# Editing a minibinder against a DinB superfamily protein

The target was a DinB superfamily protein from Bacteroidota.

Target sequence: MENYLAELYERDLLRLKDEIKSFKDDYNIWRKNDGISNSAGTLVLHLTGNLNFCIGTKIGGTGYVRNREQEFSATDVPRLELIAGIENLIEVVKTSLKDLSQQRLEEIYPLEMYGQKSTAYYLTLFLAHLNYHLGQINYLRRILEG

Starting binder sequence: GEEEEEEEALKFFKEFFPPEELSKLRGMTAEEFEEYIREMIRSSPDPELAVEFLEVLIVILAGRFTDEEMEKFMEIVIRARQQ

Modelled complex:
């Protein structure tokens, strides 16, 4: 199970990187529209902060400290820095999930966000969350760049 | 009870949504939210995964919509999951 999840995370984080690379204009990465409250850049910072903490710190023991205020206040971070953050996150997720035992997957996840659930449940929910925001970023790119 | 459900919803929004997104979603009409769900499904590279998250979102926002509206949202999600 952990190997399958790690493969899906890598697949979808590579998709996130490709979405950011596919913007024609760096300026559009930081634009908003009425349909989506946040720019693609903000969503990348949100996703990297969320997964670095929820997987890196809470499962992998990396010690990453989340700064939610900065995730939502930062603007005009260069595209290459966003991409580097995604690439670093891919390695954090791969390392954190590599040898995760079935016993650890069945244990209650150490942070109660949506009730007391197993680590396996939350790993699926975080992957679903990533795919939700991938949809938002794809929509933003299509609306802003046609 | 209701206080525990609201606290759980706030934990969910805090961890999974930027603050401005929360205000936007809570302010949507049923028609706007239906179109939003359909667009998120169309825009996702993996709709079966995206709908797992959308279903949780629909449940958390249930107090803003009628039972008939909720049934329509869930039907959209169920159809997307079967593809």
């Amino acid at each position: 199970m952990e190997n399958y999840l790690a493969e899906l995370y890598e697949r979808d984080l590579l998709r996130l990187k490709d979405e950011i690379k596919s913007f024609k204009d760096d300026y559009n990465i930081w634009r908003k529209n009425d349909g989506i409250s946040n720019s693609a850049g903000t969503l990348v910072l949100h996703l990297t902060g969320n997964l670095n903490f929820c997987i890196g710190t809470k499962i992998g023991g990396t010690g990453y400290v989340r700064n939610r205020e900065q995730e939502f206040s930062a603007t005009d971070v260069p595209r290459l820095e966003l991409i580097a953050g995604i690439e670093n996150l891919i390695e954090v997720v791969k390392t954190s999930l590599k040898d995760l035992s079935q016993q650890r997957l069945e244990e209650i996840y150490p942070l109660e966000m949506y009730g007391q659930k197993s680590t396996a449940y939350y790993l699926t929910l975080f992957l679903a969350h990533l795919n939700y925001h991938l949809g938002q970023i794809n929509y933003l790119r299509r609306i802003l760049e046609g | 009870g209701e206080e525990e459900e609201e606290e759980e919803a706030l934990k969910f929004f805090k961890e999974f949504f930027p603050p401005e997104e929360l205000s936007k979603l809570r302010g949507m009409t049923a028609e706007e939210f239906e179109e939003y769900i359909r667009e998120m499904i169309r825009s996702s590279p993996d709709p079966e995964l995206a709908v797992e998250f959308l279903e949780v979102l629909i449940v958390i926002l249930a107090g803003r919509f009628t039972d008939e509206e909720m049934e329509k949202f869930m039907e959209i999600v169920i159809r997307a999951r079967q593809q």

All structures and effects on binding described here were computed, and none has been checked by experiment.

## Round 1: p.Pro45Glu

The edit p.Pro45Glu replaced a binder loop proline that rested against the target's Arg15 and Leu134. The variant ranked far lower than the starting design and was dropped. It could not be placed reliably on the target, so there were no new contacts to interpret. Trading a rigid, nonpolar ring for a flexible acid may have unsettled the loop.

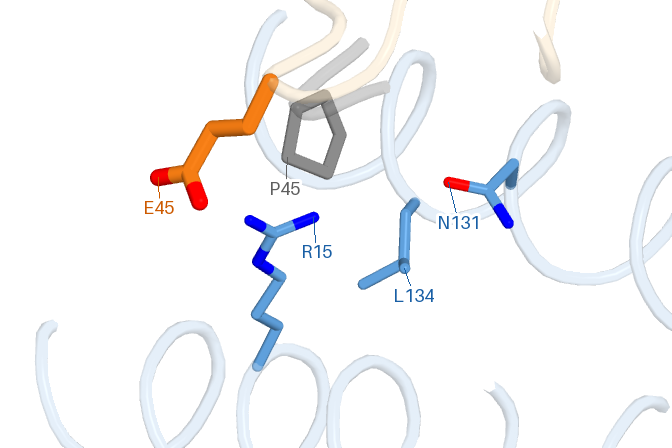
The binder edit p.Pro45Glu near target Arg15, Asn131 and Leu134, with the old side chain in gray, the new one in orange and target residues in blue. Throughout, dashed lines are the polar contacts of just the one model drawn; the text goes by what most predictions agree on, which may be fewer bonds.

## Round 2: p.Ser43His

In the binder's third helix, Ser43 lay against target Gly135 and hydrogen-bonded to target Arg142. Predicted binding was reduced by p.Ser43His, so serine stayed. Histidine still met Gly135 and reached the target's Tyr139 and Asn138, but the bond to Arg142 disappeared, as did the salt bridge from binder Glu39 to that arginine. The ring probably crowded a polar arrangement that suited a small hydroxyl.

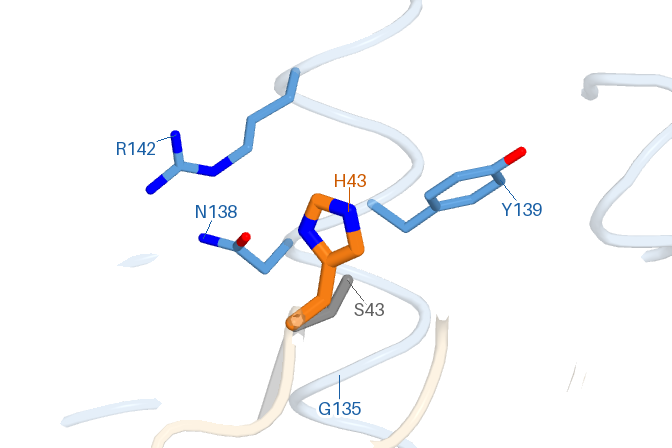
The edit p.Ser43His with target Gly135, Asn138, Tyr139 and Arg142.

## Round 3: p.Phe53Ile

Phe53, in the binder's fourth helix, covered the target's Ala128, His129 and Tyr132. The edit p.Phe53Ile was predicted to be tolerated, with no gain, and was not kept. Isoleucine touched the same residues, suggesting that a nonaromatic hydrophobe could serve here. Elsewhere, binder Phe12, Phe16 and Phe17 gained contacts, perhaps offsetting those lost by binder Glu15, including its salt bridge to target Arg66.

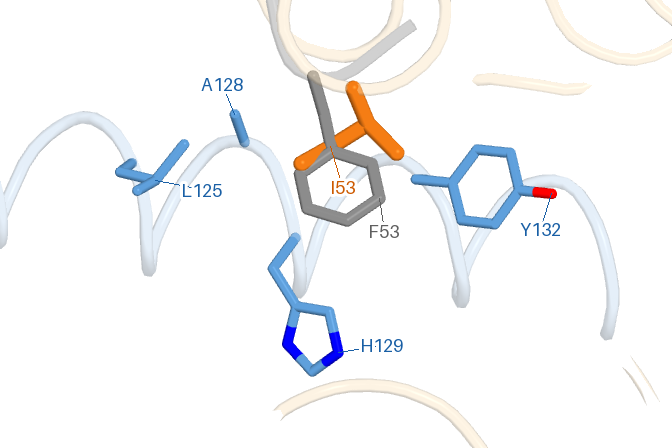
The edit p.Phe53Ile beside target Leu125, Ala128, His129 and Tyr132.

## Round 4: p.Phe16Met

At the end of the binder's first helix, Phe16 contacted target Met113, Leu125, Phe126 and His129, while its backbone hydrogen-bonded to target His46, His129 and His133. With p.Phe16Met, predicted binding was essentially unchanged, and the starting design remained in place. Methionine kept the His46, Phe126 and His129 interactions and added target Asn50, but gave up the rest. Binder Phe12 picked up Met113 and Leu125, which may have compensated.

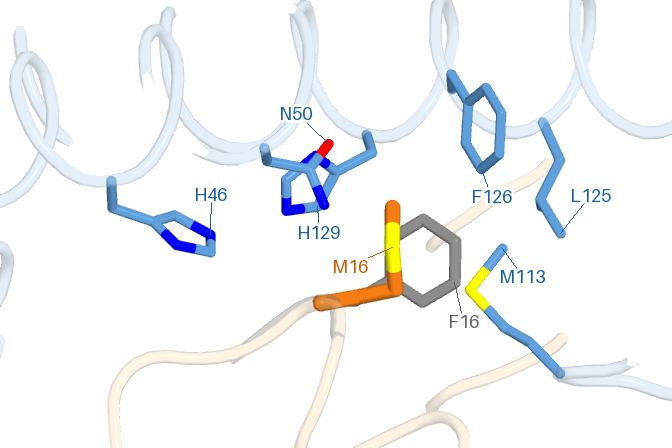
The edit p.Phe16Met among target His46, Asn50, Met113, Leu125, Phe126 and His129.

## Round 5: p.Glu39Gln

The edit p.Glu39Gln removed the charge from a third-helix binder residue that lay along target Tyr139 and paired with target Arg142. It was predicted to destabilize the complex and was set aside. Glutamine preserved the tyrosine contact, but the salt bridge went, along with binder Ser43's hydrogen bond to Arg142. As in round 2, these links failed together, suggesting that they supported each other.

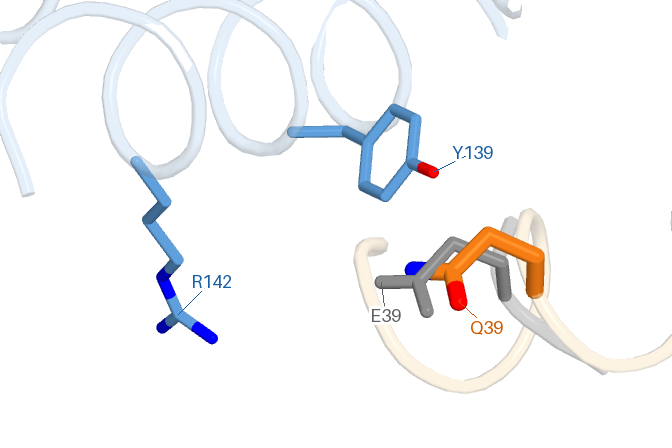
The edit p.Glu39Gln next to target Tyr139 and Arg142.

## Round 6: p.Glu52Arg

Glu52, in the binder's fourth helix, only grazed target Ala128. Reversing its charge with p.Glu52Arg gave a variant that ranked higher and became the best design so far. Arginine reached target Thr124, with no new salt bridge. Its long side chain may have covered this edge of the site better, although so modest a contact was an incomplete explanation.

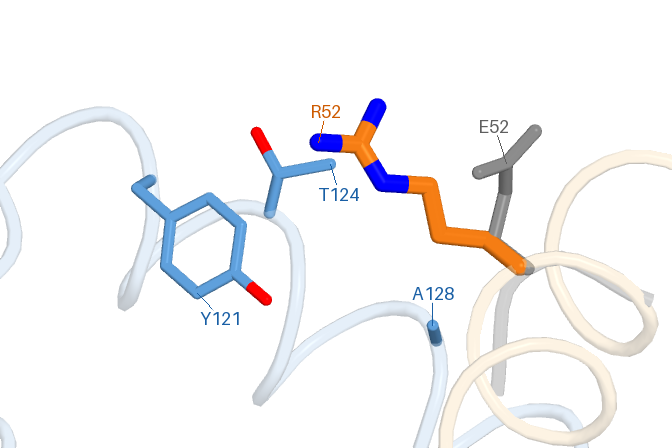
The edit p.Glu52Arg near target Tyr121, Thr124 and Ala128.

## Round 7: p.Lys24Arg

From the binder's second helix, Lys24 touched target Gly35 and hydrogen-bonded to the backbone of target Asp34. The edit p.Lys24Arg ranked about level with the best design so far and was not adopted. Arginine bonded instead to the target's Gly35 backbone and Ser37, while binder Arg52 lost Thr124. This target loop seemed to accept either long, basic hydrogen-bond donor.

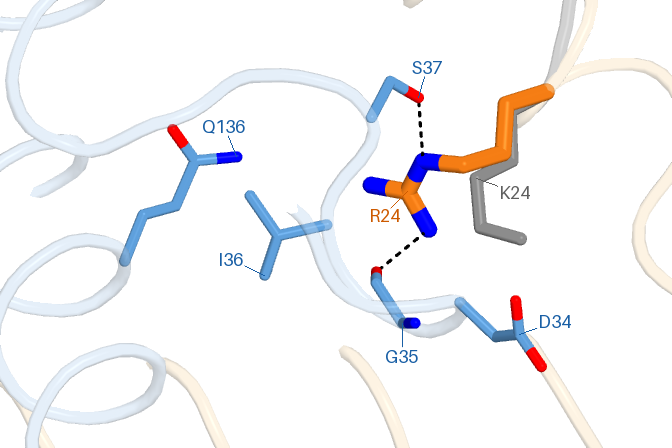
The edit p.Lys24Arg alongside target Asp34, Gly35, Ile36, Ser37 and Gln136.

## Round 8: p.Pro45Glu

The edit p.Pro45Glu was next made in the binder carrying Arg52, where the proline still met target Arg15 and Leu134. It was predicted to be severely damaging and was discarded. This time the model showed glutamate forming a salt bridge with Arg15, but also losing Leu134 and approaching the like-charged target Glu19. Binder Ser44 lost its hydrogen bond to the target's Asn131 backbone. The ion pair apparently could not make up for these disturbances.

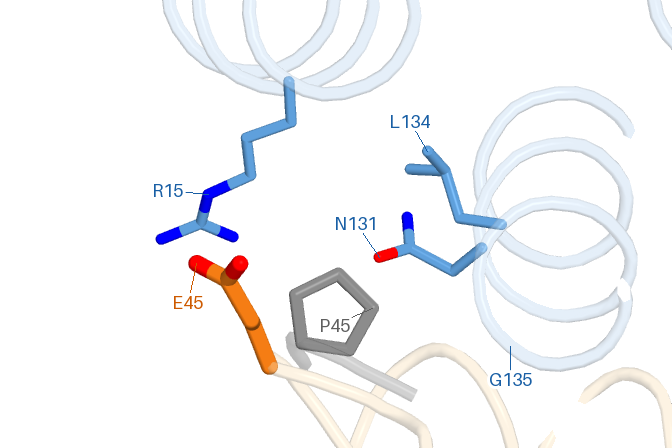
The edit p.Pro45Glu with target Arg15, Asn131, Leu134 and Gly135.

## Round 9: p.Glu32Gln

The edit p.Glu32Gln neutralized a residue in the binder's third helix that had no persistent contact with the target. Predicted binding stayed about the same, and glutamate was retained. Glutamine found no partner either, as expected away from the interface. Binder Arg52 again lost target Thr124 without an evident penalty, casting doubt on that contact as the source of the gain in round 6.

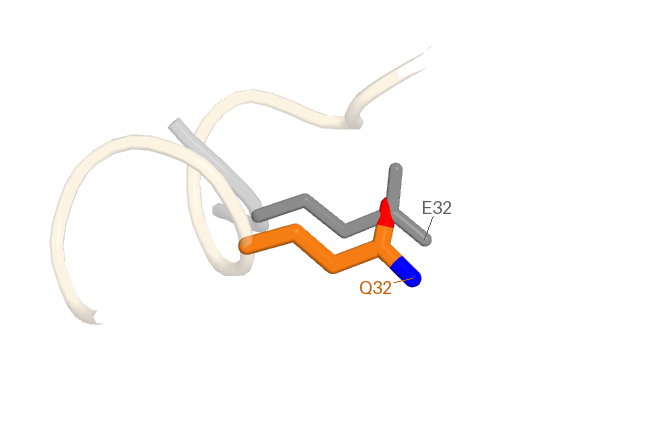
The edit p.Glu32Gln, with no target residue close enough to be drawn.

## Round 10: p.Phe16Leu

In the best design so far, binder Phe16 touched target Leu125, Phe126 and His129, with backbone bonds to target His46, His129 and His133. The edit p.Phe16Leu was predicted to be neutral and was not carried forward. Leucine lost Leu125 and His133 but kept the same core interactions as methionine had. The pocket appeared to accept different hydrophobes, provided the backbone still reached His46 and His129.

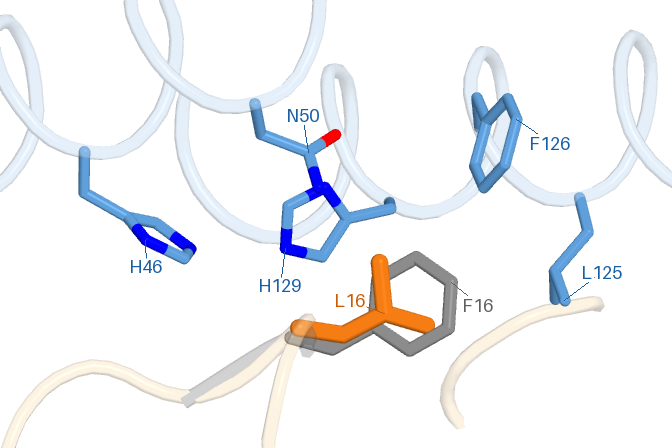
The edit p.Phe16Leu among target His46, Asn50, Leu125, Phe126 and His129.

## Round 11: p.Phe17Gln

Binder Phe17, in the loop after the first helix, leaned on target Tyr132. The variant with p.Phe17Gln ranked far lower and was rejected. Its position on the target was too uncertain for contacts to be read. The Tyr132 contact had vanished harmlessly in round 10, so the phenylalanine may have mattered more for shaping the binder's own loop and core.

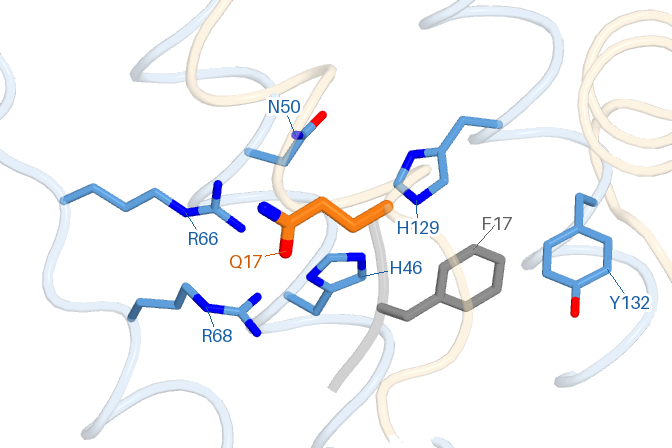
The p.Phe17Gln variant laid onto the earlier design's pose, with target His46, Asn50, Arg66, Arg68, His129 and Tyr132.

## Round 12: p.Leu54Tyr

Leu54 met target Tyr132 from the binder's fourth helix. Enlarging it with p.Leu54Tyr was predicted to make binding much worse, and leucine stayed. The new ring still touched Tyr132, but binder Met40 left that residue and gained target Ile36 and Tyr139, while binder Ser44 lost its bond to target Asn131. The extra bulk probably displaced neighbors that already fitted well.

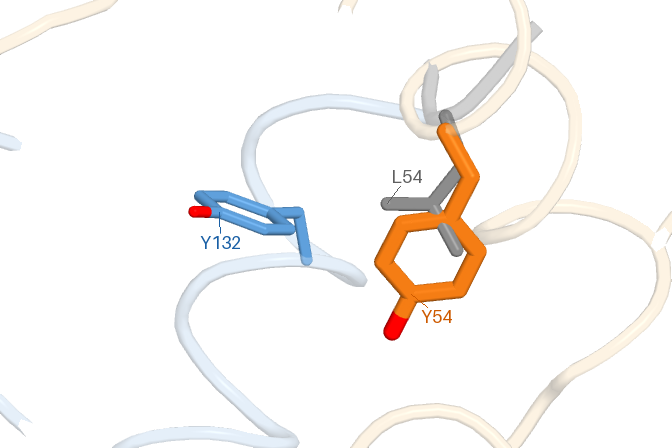
The edit p.Leu54Tyr against target Tyr132.

## Round 13: p.Lys14Asp

Lys14, in the binder's first helix, hydrogen-bonded to target Arg68 through its backbone. The charge reversal p.Lys14Asp left the ranking about where it was and was not retained. Aspartate formed a salt bridge with Arg68 in place of the backbone bond, while binder Phe16 lost its bond to target His133 and several other contacts shifted. Gains and losses may simply have balanced.

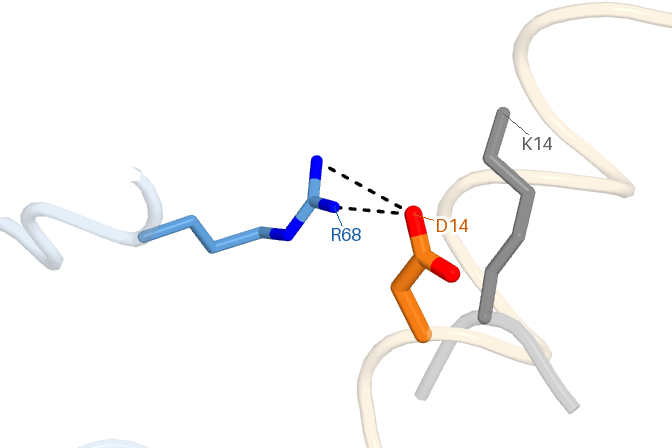
The edit p.Lys14Asp beside target Arg68.

## Round 14: p.Ile60Phe

Ile60, farther along the binder's fourth helix, contacted target Tyr114. The edit p.Ile60Phe was predicted to be damaging, so it went no further. Phenylalanine made no lasting target contact, and binder Val56 lost Tyr114 too. Since Ile60 had let go of that tyrosine in neutral variants, the wider disturbance caused by a bulky ring was the likelier reason.

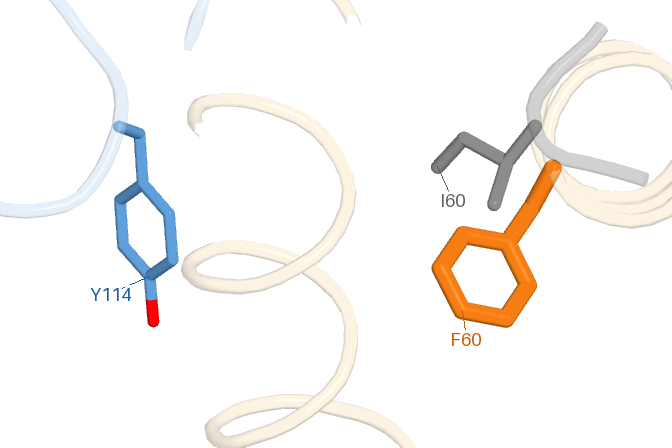
The edit p.Ile60Phe near target Tyr114.

## Round 15: p.Pro45Ser

The edit p.Pro45Ser put a small polar residue in place of the binder proline seated on target Arg15 and Leu134. Predicted binding was sharply reduced, and the edit was dropped. Serine hydrogen-bonded to Arg15 but did not reach Leu134, and the bond from binder Ser44 to target Asn131 broke. With no added charge to blame, this pointed to the loss of proline's shape and nonpolar surface.

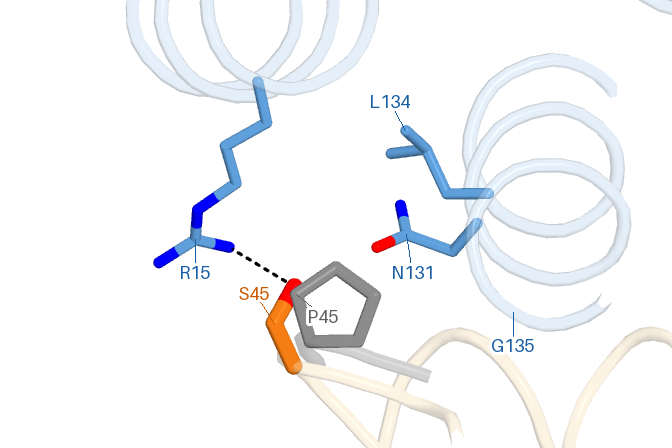
The edit p.Pro45Ser with target Arg15, Asn131, Leu134 and Gly135.

## Round 16: p.Pro45Tyr

With p.Pro45Tyr, an aromatic residue replaced the same binder proline over target Arg15 and Leu134. The variant ranked lower, though less drastically than the glutamate and serine versions, and was not kept. Tyrosine held both contacts and added a hydrogen bond to target Glu19, yet binder Ser44 again lost target Asn131. Covering Leu134 may have limited the damage, but the loop seemed to need proline's backbone constraint as well.

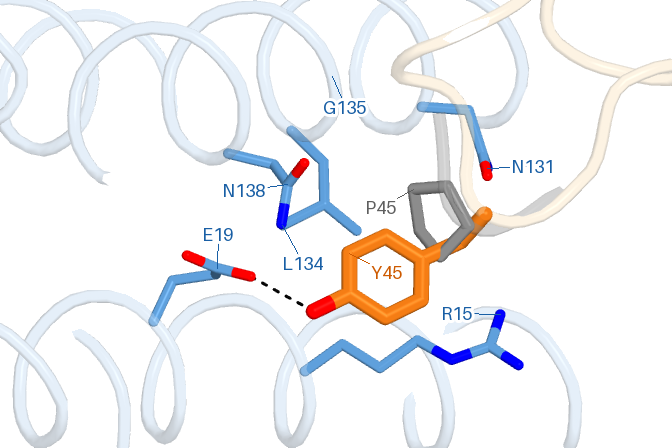
The edit p.Pro45Tyr amid target Arg15, Glu19, Asn131, Leu134, Gly135 and Asn138.

## Round 17: p.Phe16Met

The edit p.Phe16Met was now made alongside Arg52, replacing the binder ring that touched target Leu125, Phe126 and His129. This variant was predicted to bind better and became the best design so far. Methionine kept Phe126, His129 and the backbone bonds to target His46 and His129. Binder Phe12 gained target Met113, and binder Glu15 gained target Phe53 and a backbone bond to target Arg66. A flexible side chain may have let the helix settle, but the contacts did not clearly explain why the same edit had been neutral in round 4.

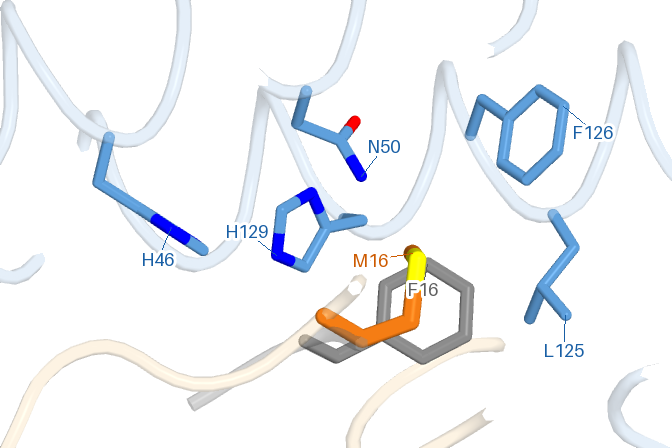
The edit p.Phe16Met within reach of target His46, Asn50, Leu125, Phe126 and His129.

## Round 18: p.Glu15Lys

Glu15, in the binder's first helix, formed a salt bridge with target Arg66, touched target Phe53 and Met113, and made backbone bonds to target Asn50 and Arg66. The edit p.Glu15Lys was predicted to strongly destabilize the complex and was discarded. No dependable binding arrangement emerged. Because the salt bridge had been lost without a net cost in round 3, introducing a positive charge near Arg66 may have been the greater problem.

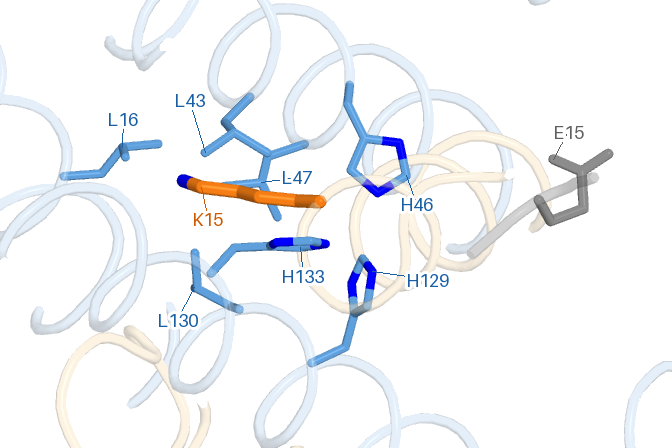
The p.Glu15Lys variant laid onto the earlier design's pose, with target Leu16, Leu43, His46, Leu47, His129, Leu130 and His133.

## Round 19: p.Ala50Val

Ala50, in the binder's fourth helix, sat against target Asn131. The edit p.Ala50Val ranked lower than the best design so far, and alanine remained. Valine additionally touched target Tyr132, but across the interface binder Glu15, Pro18 and Pro19 lost interactions with target Phe53, Leu43 and Asn38, respectively. The branched side chain may have nudged the whole binder out of its fit.

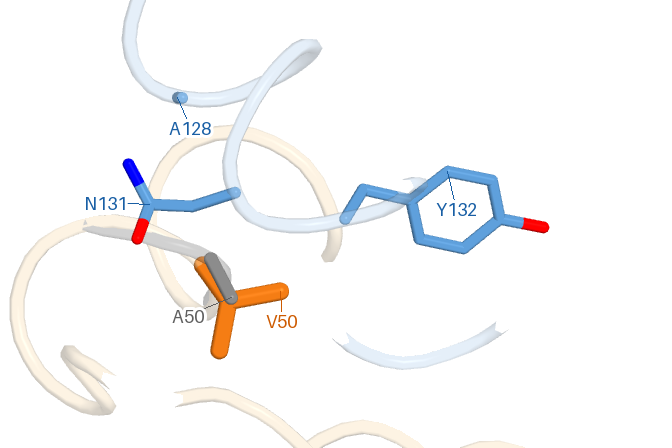
The edit p.Ala50Val beside target Ala128, Asn131 and Tyr132.

## The final design and what the target favored

The best design overall carried p.Phe16Met/p.Glu52Arg and ranked far higher than the start, with a confidently modeled interface.

Final binder sequence: GEEEEEEEALKFFKEMFPPEELSKLRGMTAEEFEEYIREMIRSSPDPELAVRFLEVLIVILAGRFTDEEMEKFMEIVIRARQQ

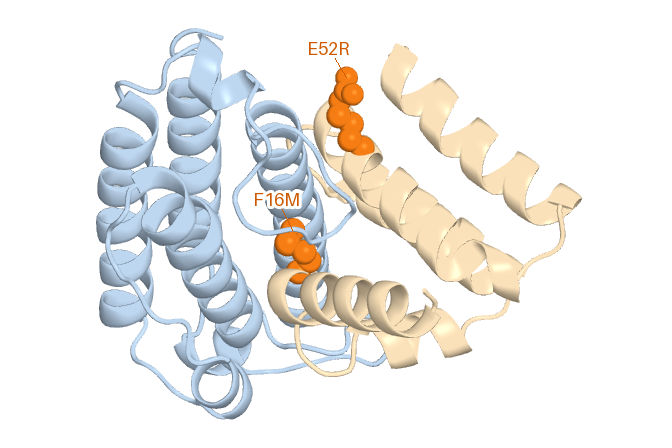
The whole final complex, with the target in pale blue, the binder in pale orange and the side chains changed from the start as orange spheres.

The predictions favored a hydrophobic residue at binder position 16, with its backbone bonded to target His46 and His129. Methionine did best there once Arg52 was present. Arginine was preferred to glutamate at binder position 52, although it had no steady target contact in the final model. Along the target helix bearing Asn131 and Tyr132, the models favored a small binder Ala50, a compact Leu54 and either phenylalanine or isoleucine at 53. Binder Phe17 was best left in place, and Pro45 outranked every replacement tried against target Arg15 and Leu134.

The favored polar anchors were binder Glu15 facing target Arg66, and binder Glu39 with Ser43 facing target Arg142. Binder Glu21 and Tyr36 also hydrogen-bonded to target Tyr132 and Gln136, but were never varied. Binder positions 14, 24 and 32 accepted the edits tried without benefit. The predictions argued against extra bulk at binder positions 43, 50, 54 and 60, glutamine at 17 or 39, lysine at 15, and giving up the loop proline at 45 for a new hydrogen bond or salt bridge.